Designing a nanobody against a bacterial anti-sigma factor antagonist

How does a binder cover an oily patch without stranding the polar groups around it? On this bacterial anti-sigma factor antagonist, helices present leucine, isoleucine and phenylalanine alongside charged side chains and loops with exposed backbone. Burying hydrocarbon is favorable, but a polar group stripped of water needs a new partner.

Target sequence: MKITIENGKETVINLSGQLDTLTSIDLEKEITPILQGEAQTVVLNGAELTYISSAGLRLLLTLQKGMKSKGGSFRLKNIQNEIMEILNITGFSHILTIE

Starting nanobody: QVQLQESGGGLVQPGGSLRLSCAASGFTSGDLGMSWVRQAPGEGREWVSRIDIIIDIIYYADSVKGRFTIARDNVKNTLYLLMDSLKSDDTAVYYCARLVLLPGKNKYKDYWGQGTQVTVSS

A model of the two together, with the target as the first chain:
């Protein structure tokens, strides 16, 4: 899986490939400094994200809670249909902004 | 293969209490949600309560709010339904259902137990 961070008015996390148990460890390392830093708006771009595990879903919750706790915002964009179905049935659509 | 075993049903008087259990076996990674669903004689299935496991949010049907409590024990991999102030209308077979994300796929499946009978005699 490839992770690209773009800094600007918004911090954009671009994911390409599969977010499984092992690659979730890599993503967690990348999001920790974002949550501890000054970023106030984070957007996760899932245009090339093809799979998400339960570990990956827990990281979405970590991002949501972490950004909310520092008064910022977190949202998703370009989520593929199969992953969007998973987000719906797990209740994430009730707590996340998904574009 | 995930297998679910409900227990704790029985005959109880109105106003009484029961605790239902749903023990799961097989693989348990990828659990997304757990619920209780009931079916009264001659009726369709009615959802009772659900927990969305990842976001940890609990839902109740209006007919059971304030009387029923759903809980889970992650160590025992067991789902509970604590039922208080039981009424004759609560008489039903109670099923445990489990929503599981399939490993390596963007797909999910519901697994159901065989049910446990709750009878509230008036």
């Amino acid at each position: 899986m490839k992770i690209t961070i773009e800094n600007g008015k918004e911090t954009v996390i671009n994911l390409s490939g599969q977010l499984d148990t092992l690659t979730s460890i890599d993503l967690e390392k990348e999001i920790t400094p974002i949550l501890q830093g000054e970023a106030q708006t984070v957007v996760l771009n899932g245009a090339e994200l093809t799979y998400i595990s339960s570990a990956g879903l827990r990281l979405l919750l970590t991002l949501q809670k972490g950004m909310k706790s520092k008064g910022g915002s977190f949202r998703l964009k370009n989520i593929q249909n199969e992953i969007m179905e998973i987000l719906n049935i797990t209740g994430f659509s009730h707590i996340l902004t998904i574009e | 293969q995930v297998q679910l075993q409900e227990s704790g049903g029985g005959l109880v008087q109105p106003g009484g209490s029961l605790r239902l259990s749903c023990a799961a076996s097989g693989f348990t990674s990828g659990d997304l949600g757990m619920s209780w669903v009931r079916q009264a004689p001659g009726e369709g299935r009615e959802w009772v309560s659900r927990i969305d496991i990842i976001i940890d949010i609990i839902y109740y049907a209006d007919s059971v709010k304030g009387r029923f409590t759903i809980a889970r024990d992650n160590v025992k991999n067991t789902l509970y339904l604590l039922m208080d102030s039981l009424k004759s209308d609560d008489t039903a077979v109670y099923y445990c259902a489990r929503l599981v994300l399939l490993p390596g796929k963007n797909k999910y499946k519901d697994y159901w137990g065989q049910g446990t009978q709750v009878t509230v005699s008036s």

All structures and binding effects here are computed, and none is measured. Numbering runs sequentially along each chain rather than by an antibody scheme, and residues are the nanobody's unless marked as the target's. Each step edits the working design, the best so far, in its binding loops, CDR1 to CDR3.

1. What does Ile55Leu/Pro103Leu do to the starting design? The variant underperforms it by a wide margin in silico. Ile55 in CDR2 rests against target Gly91, Phe92 and Ile95, while Pro103 in CDR3 grazes target Tyr51. The variant cannot be placed reliably, so its contacts are unknown. Shifting a methyl branch may spoil the fit, or losing proline may loosen the loop.

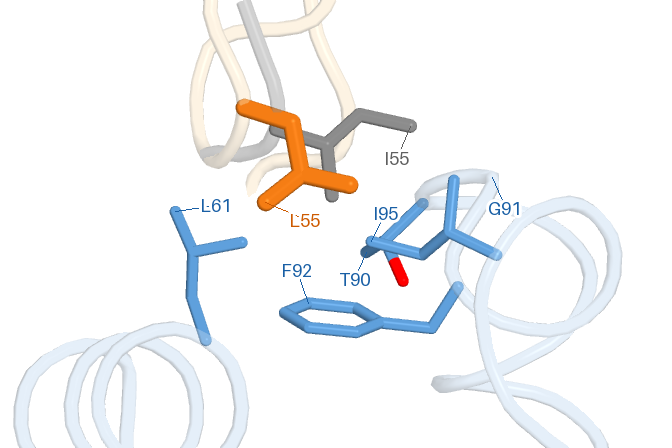
Ile55Leu overlaid on the earlier pose near target Gly91, Phe92 and Ile95, with the old side chain gray, the new one orange and target residues blue. The close-ups each come from a single predicted structure, whose polar contacts are dashed; the text counts only contacts that most of the models share.

2. How does Gly30Ala/Gly104Asp fare? It heavily underperforms in silico. Gly30 in CDR1 only brushes target Ser54, whereas the backbone of Gly104 in CDR3 hydrogen bonds to target Tyr51. No dependable complex emerges after the edits. Glycine allows backbone shapes that other residues resist, which may matter at 104, though either edit could be responsible.

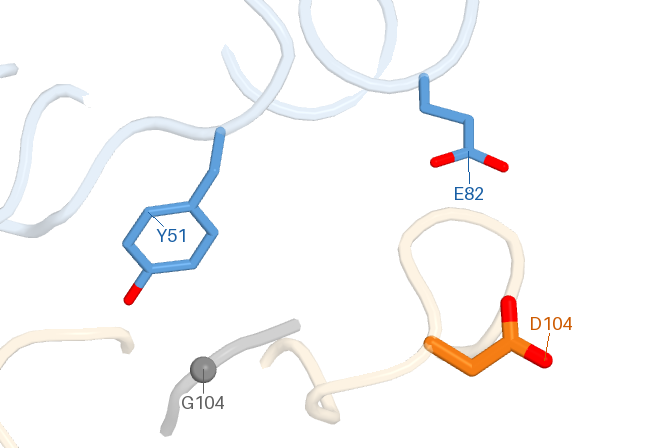
Gly104Asp overlaid on the earlier pose beside target Tyr51 and Glu82.

3. What follows from Gly33Ala/Lys105Arg? The pair outperforms the start in silico and becomes the working design. Position 33 in CDR1 has no lasting target contact with either residue, and Arg105 in CDR3 skims target Tyr51 just as lysine does. The contacts do not explain the gain, although alanine might steady its loop.

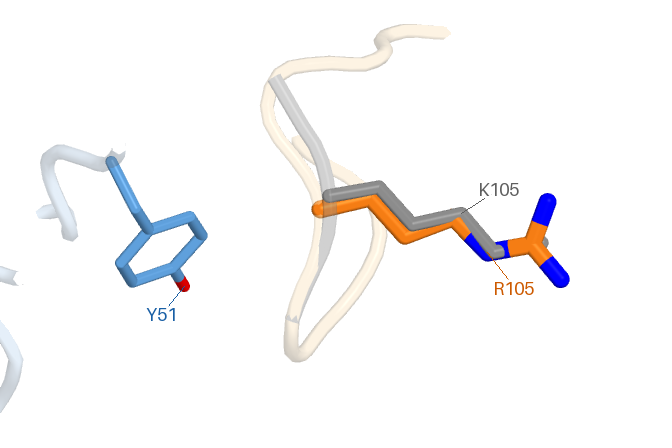
Lys105Arg beside target Tyr51.

4. Where does Arg50Tyr/Gly104Phe land? In silico, it greatly underperforms the working design. Arg50 in CDR2 hydrogen bonds to the backbone of target Ile89, and Gly104 bonds to target Tyr51. With aromatic rings at both positions, the binding arrangement is uncertain. Tyrosine may not reproduce arginine's reach to the backbone, and phenylalanine may distort CDR3.

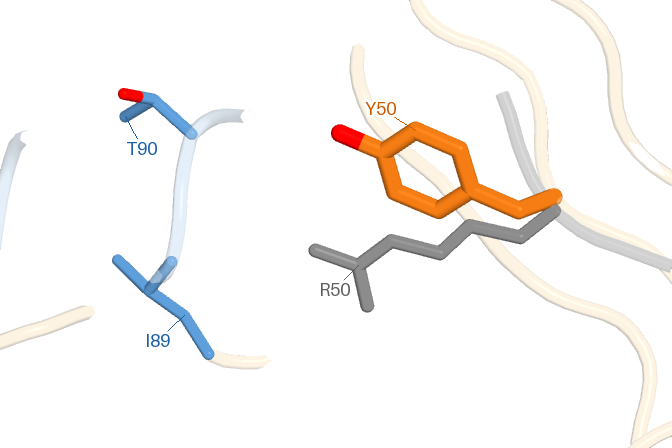
Arg50Tyr overlaid on the earlier pose near target Ile89 and Thr90.

5. What about Ile57Pro/Asn106Arg? This variant underperforms sharply in silico. Ile57 in CDR2 hardly reaches target Ile95, but Asn106 in CDR3 bonds to the backbone of target Thr50 and Ile52 while nestling against target Tyr51 and Glu82. The edited nanobody has no convincing placement. Arginine is probably too long to replace that compact amide, and proline could also bend CDR2.

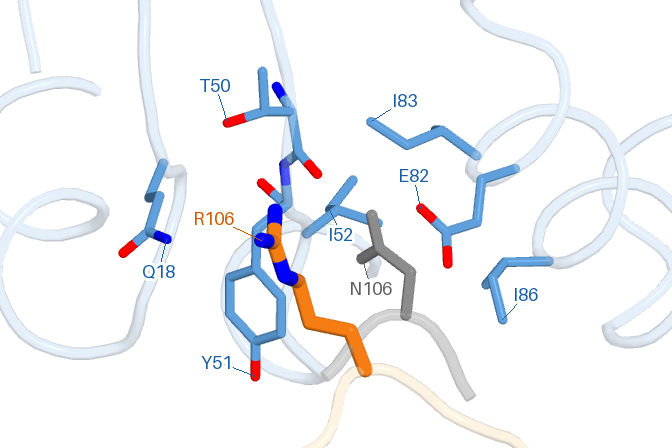
Asn106Arg overlaid on the earlier pose among target Thr50, Tyr51, Ile52 and Glu82.

6. How does Leu32Ile/Tyr108Gln compare? It roughly matches the working design in silico and is not kept. In CDR1, Ile32 retains leucine's contact with target Thr90 and adds target Ile89. In CDR3, Tyr108 hydrogen bonds to target Glu85 and lies across target Glu85, Ile86 and Ile89, while glutamine keeps only the last contact. A gain may offset a loss, or both changes may matter little.

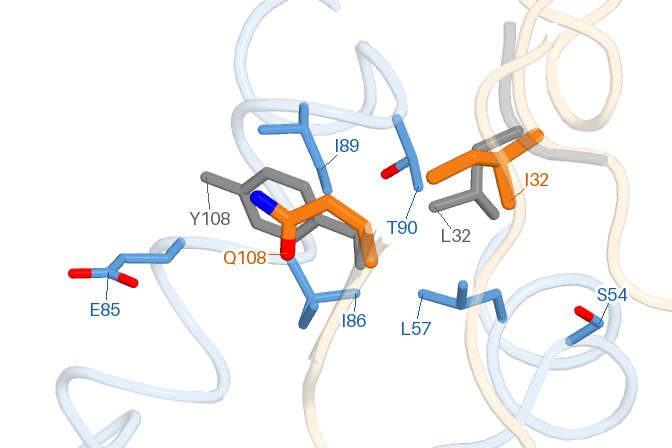
Tyr108Gln and Leu32Ile with target Glu85, Ile86, Ile89 and Thr90.

7. What is the effect of Leu32Ser/Gly104Phe? The result underperforms severely in silico. Leu32 leans on target Thr90 and Gly104 bonds to target Tyr51, but the variant yields no trustworthy complex. Serine offers less nonpolar surface than leucine. Gly104Phe also features in step 4, making it a suspect without isolating it.

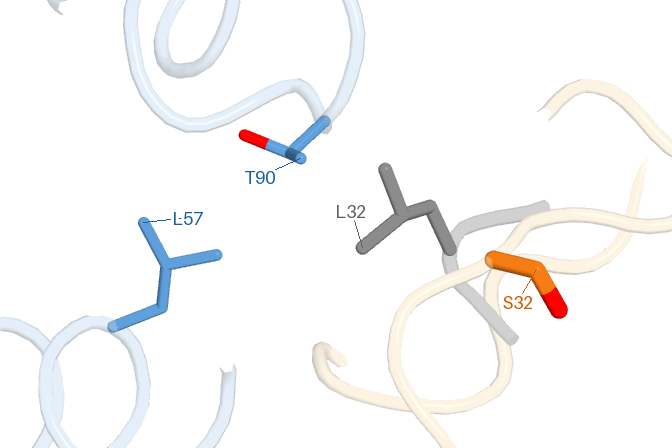
Leu32Ser overlaid on the earlier pose near target Leu57 and Thr90.

8. How does the design respond to Leu99Glu/Tyr108Leu? It underperforms by a large margin in silico. Leu99 in CDR3 joins Tyr108 in covering target Ile89, and the variant's position on the target is unresolved. Since step 6 tolerates losing the tyrosine, a charged glutamate beside that hydrophobic target residue is the likelier problem, though Leu108 may contribute.

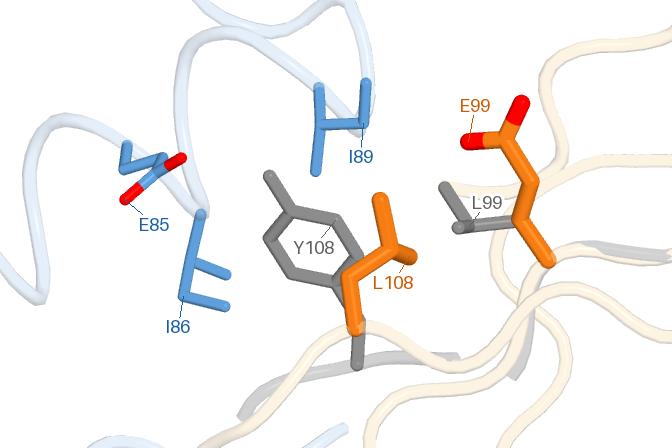
Tyr108Leu and Leu99Glu overlaid on the earlier pose by target Glu85, Ile86 and Ile89.

9. What comes of Arg50Thr/Asn106Val? In silico, the pair strongly underperforms. Both original side chains bond to the target's backbone, Arg50 at target Ile89 and Asn106 at target Thr50 and Ile52. No reliable new contacts can be read. Threonine is probably too short to stand in for arginine, and valine's side chain cannot hydrogen bond at all.

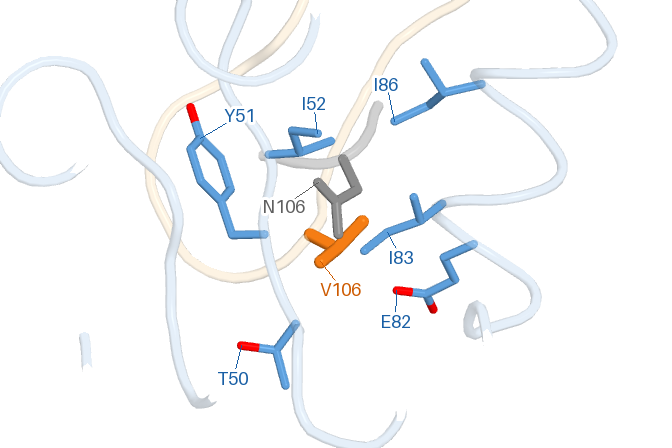
Asn106Val among target Thr50, Tyr51, Ile52 and Glu82.

10. Where does Gly30Asp/Ile57Arg stand? It outperforms the working design in silico, and both edits carry forward. Asp30 turns a glancing contact with target Ser54 into a hydrogen bond, a natural pairing of carboxylate and hydroxyl. Arg57 lightly touches target His94 as well as Ile95. The new bond is a plausible cause, but a polar residue may also suit the fringe position 57.

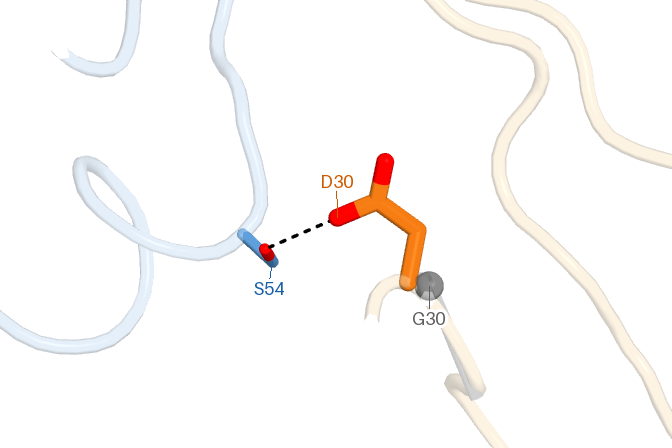
Gly30Asp beside target Ser54.

11. What happens with Ile55His/Leu99Phe? The variant greatly underperforms in silico. Ile55 fits against target Gly91, Phe92 and Ile95, and Leu99 against target Ile89. With rings in their place, no clear binding mode appears. Together with steps 1 and 8, this suggests that shape matters at these sites as well as hydrophobicity.

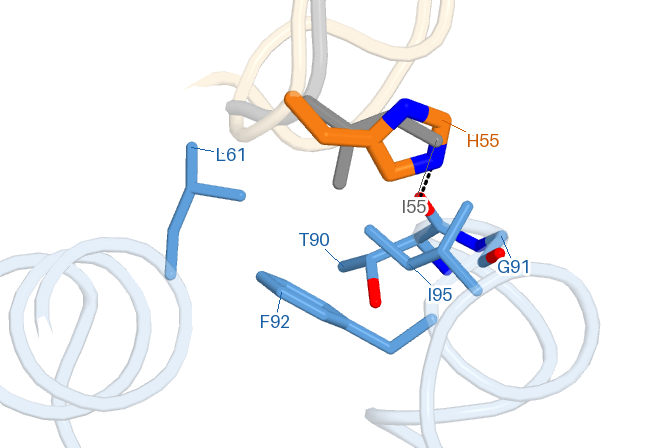
Ile55His near target Gly91, Phe92 and Ile95.

12. How does Asp30Asn/Arg105Ser perform? It underperforms the working design in silico. Asn30 still bonds to target Ser54, and Ser105 still grazes target Tyr51. Nearby, however, Asn106 trades its bond to the backbone of target Ile52 for one to target Glu82. That shift may be the cost, or a neutral amide at 30 may accept hydrogen bonds less well than aspartate.

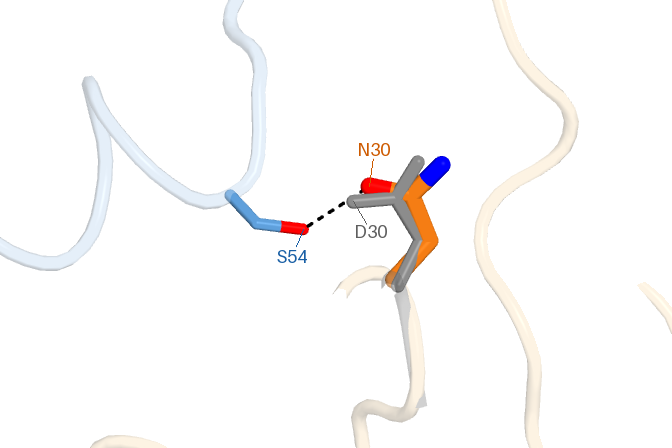
Asp30Asn beside target Ser54.

13. What does Asp31Leu/Tyr59Arg do? In silico it outperforms the working design, which it replaces. Neither residue at 31 in CDR1 holds a target contact, and Arg59 in CDR2 gives up tyrosine's faint touch on target His94. Meanwhile Arg57 now lies against that histidine and hydrogen bonds to it. The benefit may therefore be indirect, perhaps because removing tyrosine lets Arg57 settle.

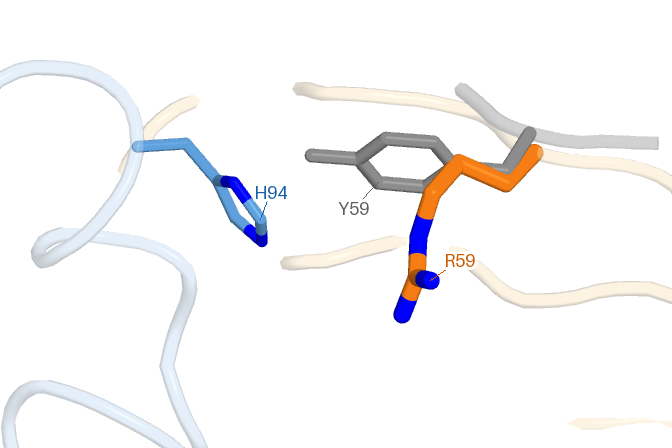
Tyr59Arg near target His94.

14. How does Arg57Met/Leu102Phe turn out? The pair underperforms in silico. Met57 stays against target His94 but lacks arginine's hydrogen bond, while position 102 in CDR3 only skims target Tyr51 with either residue. Loss of the bond is the simplest reading, although an effect of phenylalanine on its loop cannot be excluded.

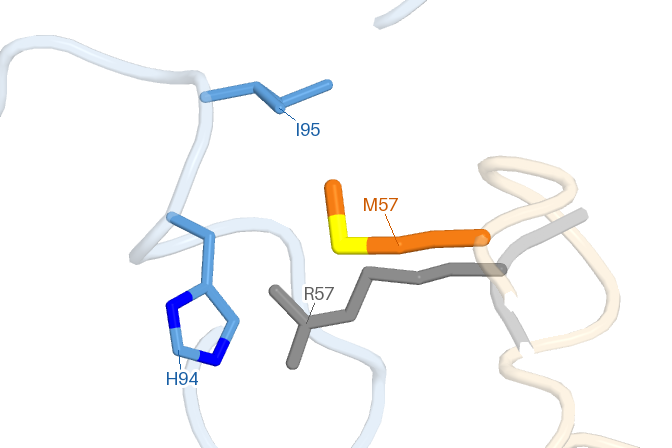
Arg57Met beside target His94 and Ile95.

15. What results from Ile54Val/Leu101Ile? It underperforms heavily in silico. Val54 in CDR2 meets the same partners as isoleucine, target Leu57, Arg58 and Phe92, with one carbon fewer. Ile101 in CDR3 keeps target Ile86 but loses target Ser53, and Arg57 no longer bonds to target His94. Small changes in size and branching may be enough to unsettle a close fit.

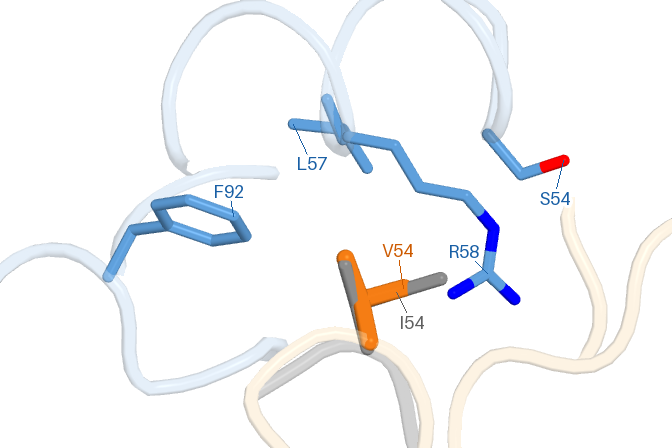
Ile54Val among target Ser54, Leu57, Arg58 and Phe92.

16. How does Arg50Glu/Arg105His fare? In silico, it underperforms by a wide margin. Arg50 bonds to the backbone of target Ile89, Arg105 merely brushes target Tyr51, and the variant cannot be positioned with confidence. A glutamate carboxylate cannot donate a hydrogen bond to a backbone carbonyl. Tyrosine and threonine can donate, yet accompany large losses too, so arginine's length and geometry probably also count.

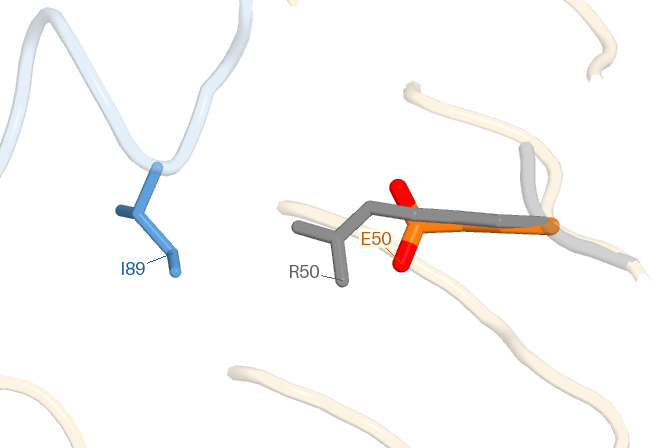
Arg50Glu overlaid on the earlier pose beside target Ile89.

17. What is the outcome of Asp52Ile/Lys107Gly? The variant sharply underperforms in silico. Ile52 in CDR2 preserves aspartate's contact with target Thr90, but in CDR3 the salt bridge from Lys107 to target Glu82 gives way to a slight touch on target Ile86. Ile55 also leaves target Gly91, and Arg57 loses both its bond and its packing with target His94. The missing charge pair and a disturbed CDR2 could each contribute.

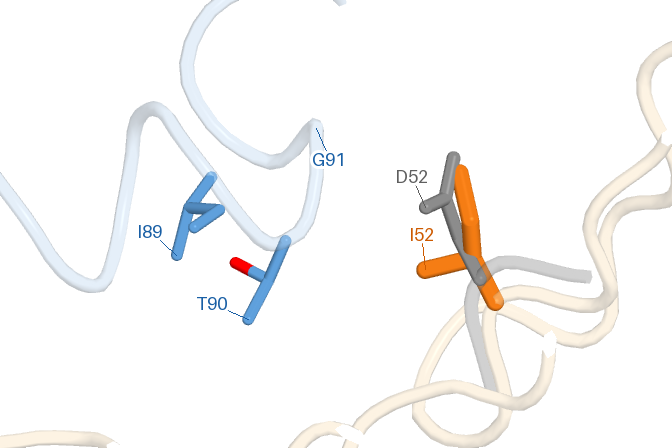
Asp52Ile near target Ile89, Thr90 and Gly91.

The best design is the one from step 13, carrying Gly30Asp/Asp31Leu/Gly33Ala/Ile57Arg/Tyr59Arg/Lys105Arg. It far outperforms the start in silico, and its interface is predicted with moderate confidence.

Final nanobody: QVQLQESGGGLVQPGGSLRLSCAASGFTSDLLAMSWVRQAPGEGREWVSRIDIIIDRIRYADSVKGRFTIARDNVKNTLYLLMDSLKSDDTAVYYCARLVLLPGRNKYKDYWGQGTQVTVSS

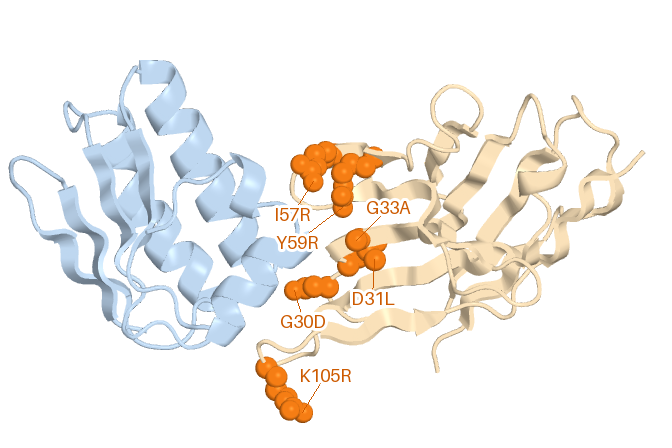
The whole final complex, with the target pale blue, the nanobody pale orange and side chains that differ from the start as orange spheres.

What does this target want from a binder? The predictions favor a closely fitted aliphatic center: Ile54 and Ile55 around target Phe92, Leu99 on target Ile89, and Leu101 on target Ser53 and Ile86. Leu32 and Tyr108 extend that cover and appear more adaptable, since isoleucine and glutamine together serve about as well.

Around the center, they favor polar side chains of suitable reach: a long donor, Arg50, for the backbone of target Ile89; a compact amide, Asn106, for the backbone of target Thr50 and Ile52; and a cation, Lys107, for target Glu82. The modelled gains come from positions that begin with little or no contact, and include new bonds from Asp30 to target Ser54 and from Arg57 to target His94.

Because every edit has a partner, these assignments remain inferences. On that footing, the predictions favor refining the rim while avoiding reshaped or charged side chains in the aliphatic center, replacements for Gly104, and the loss of the polar anchors at 50, 106 and 107.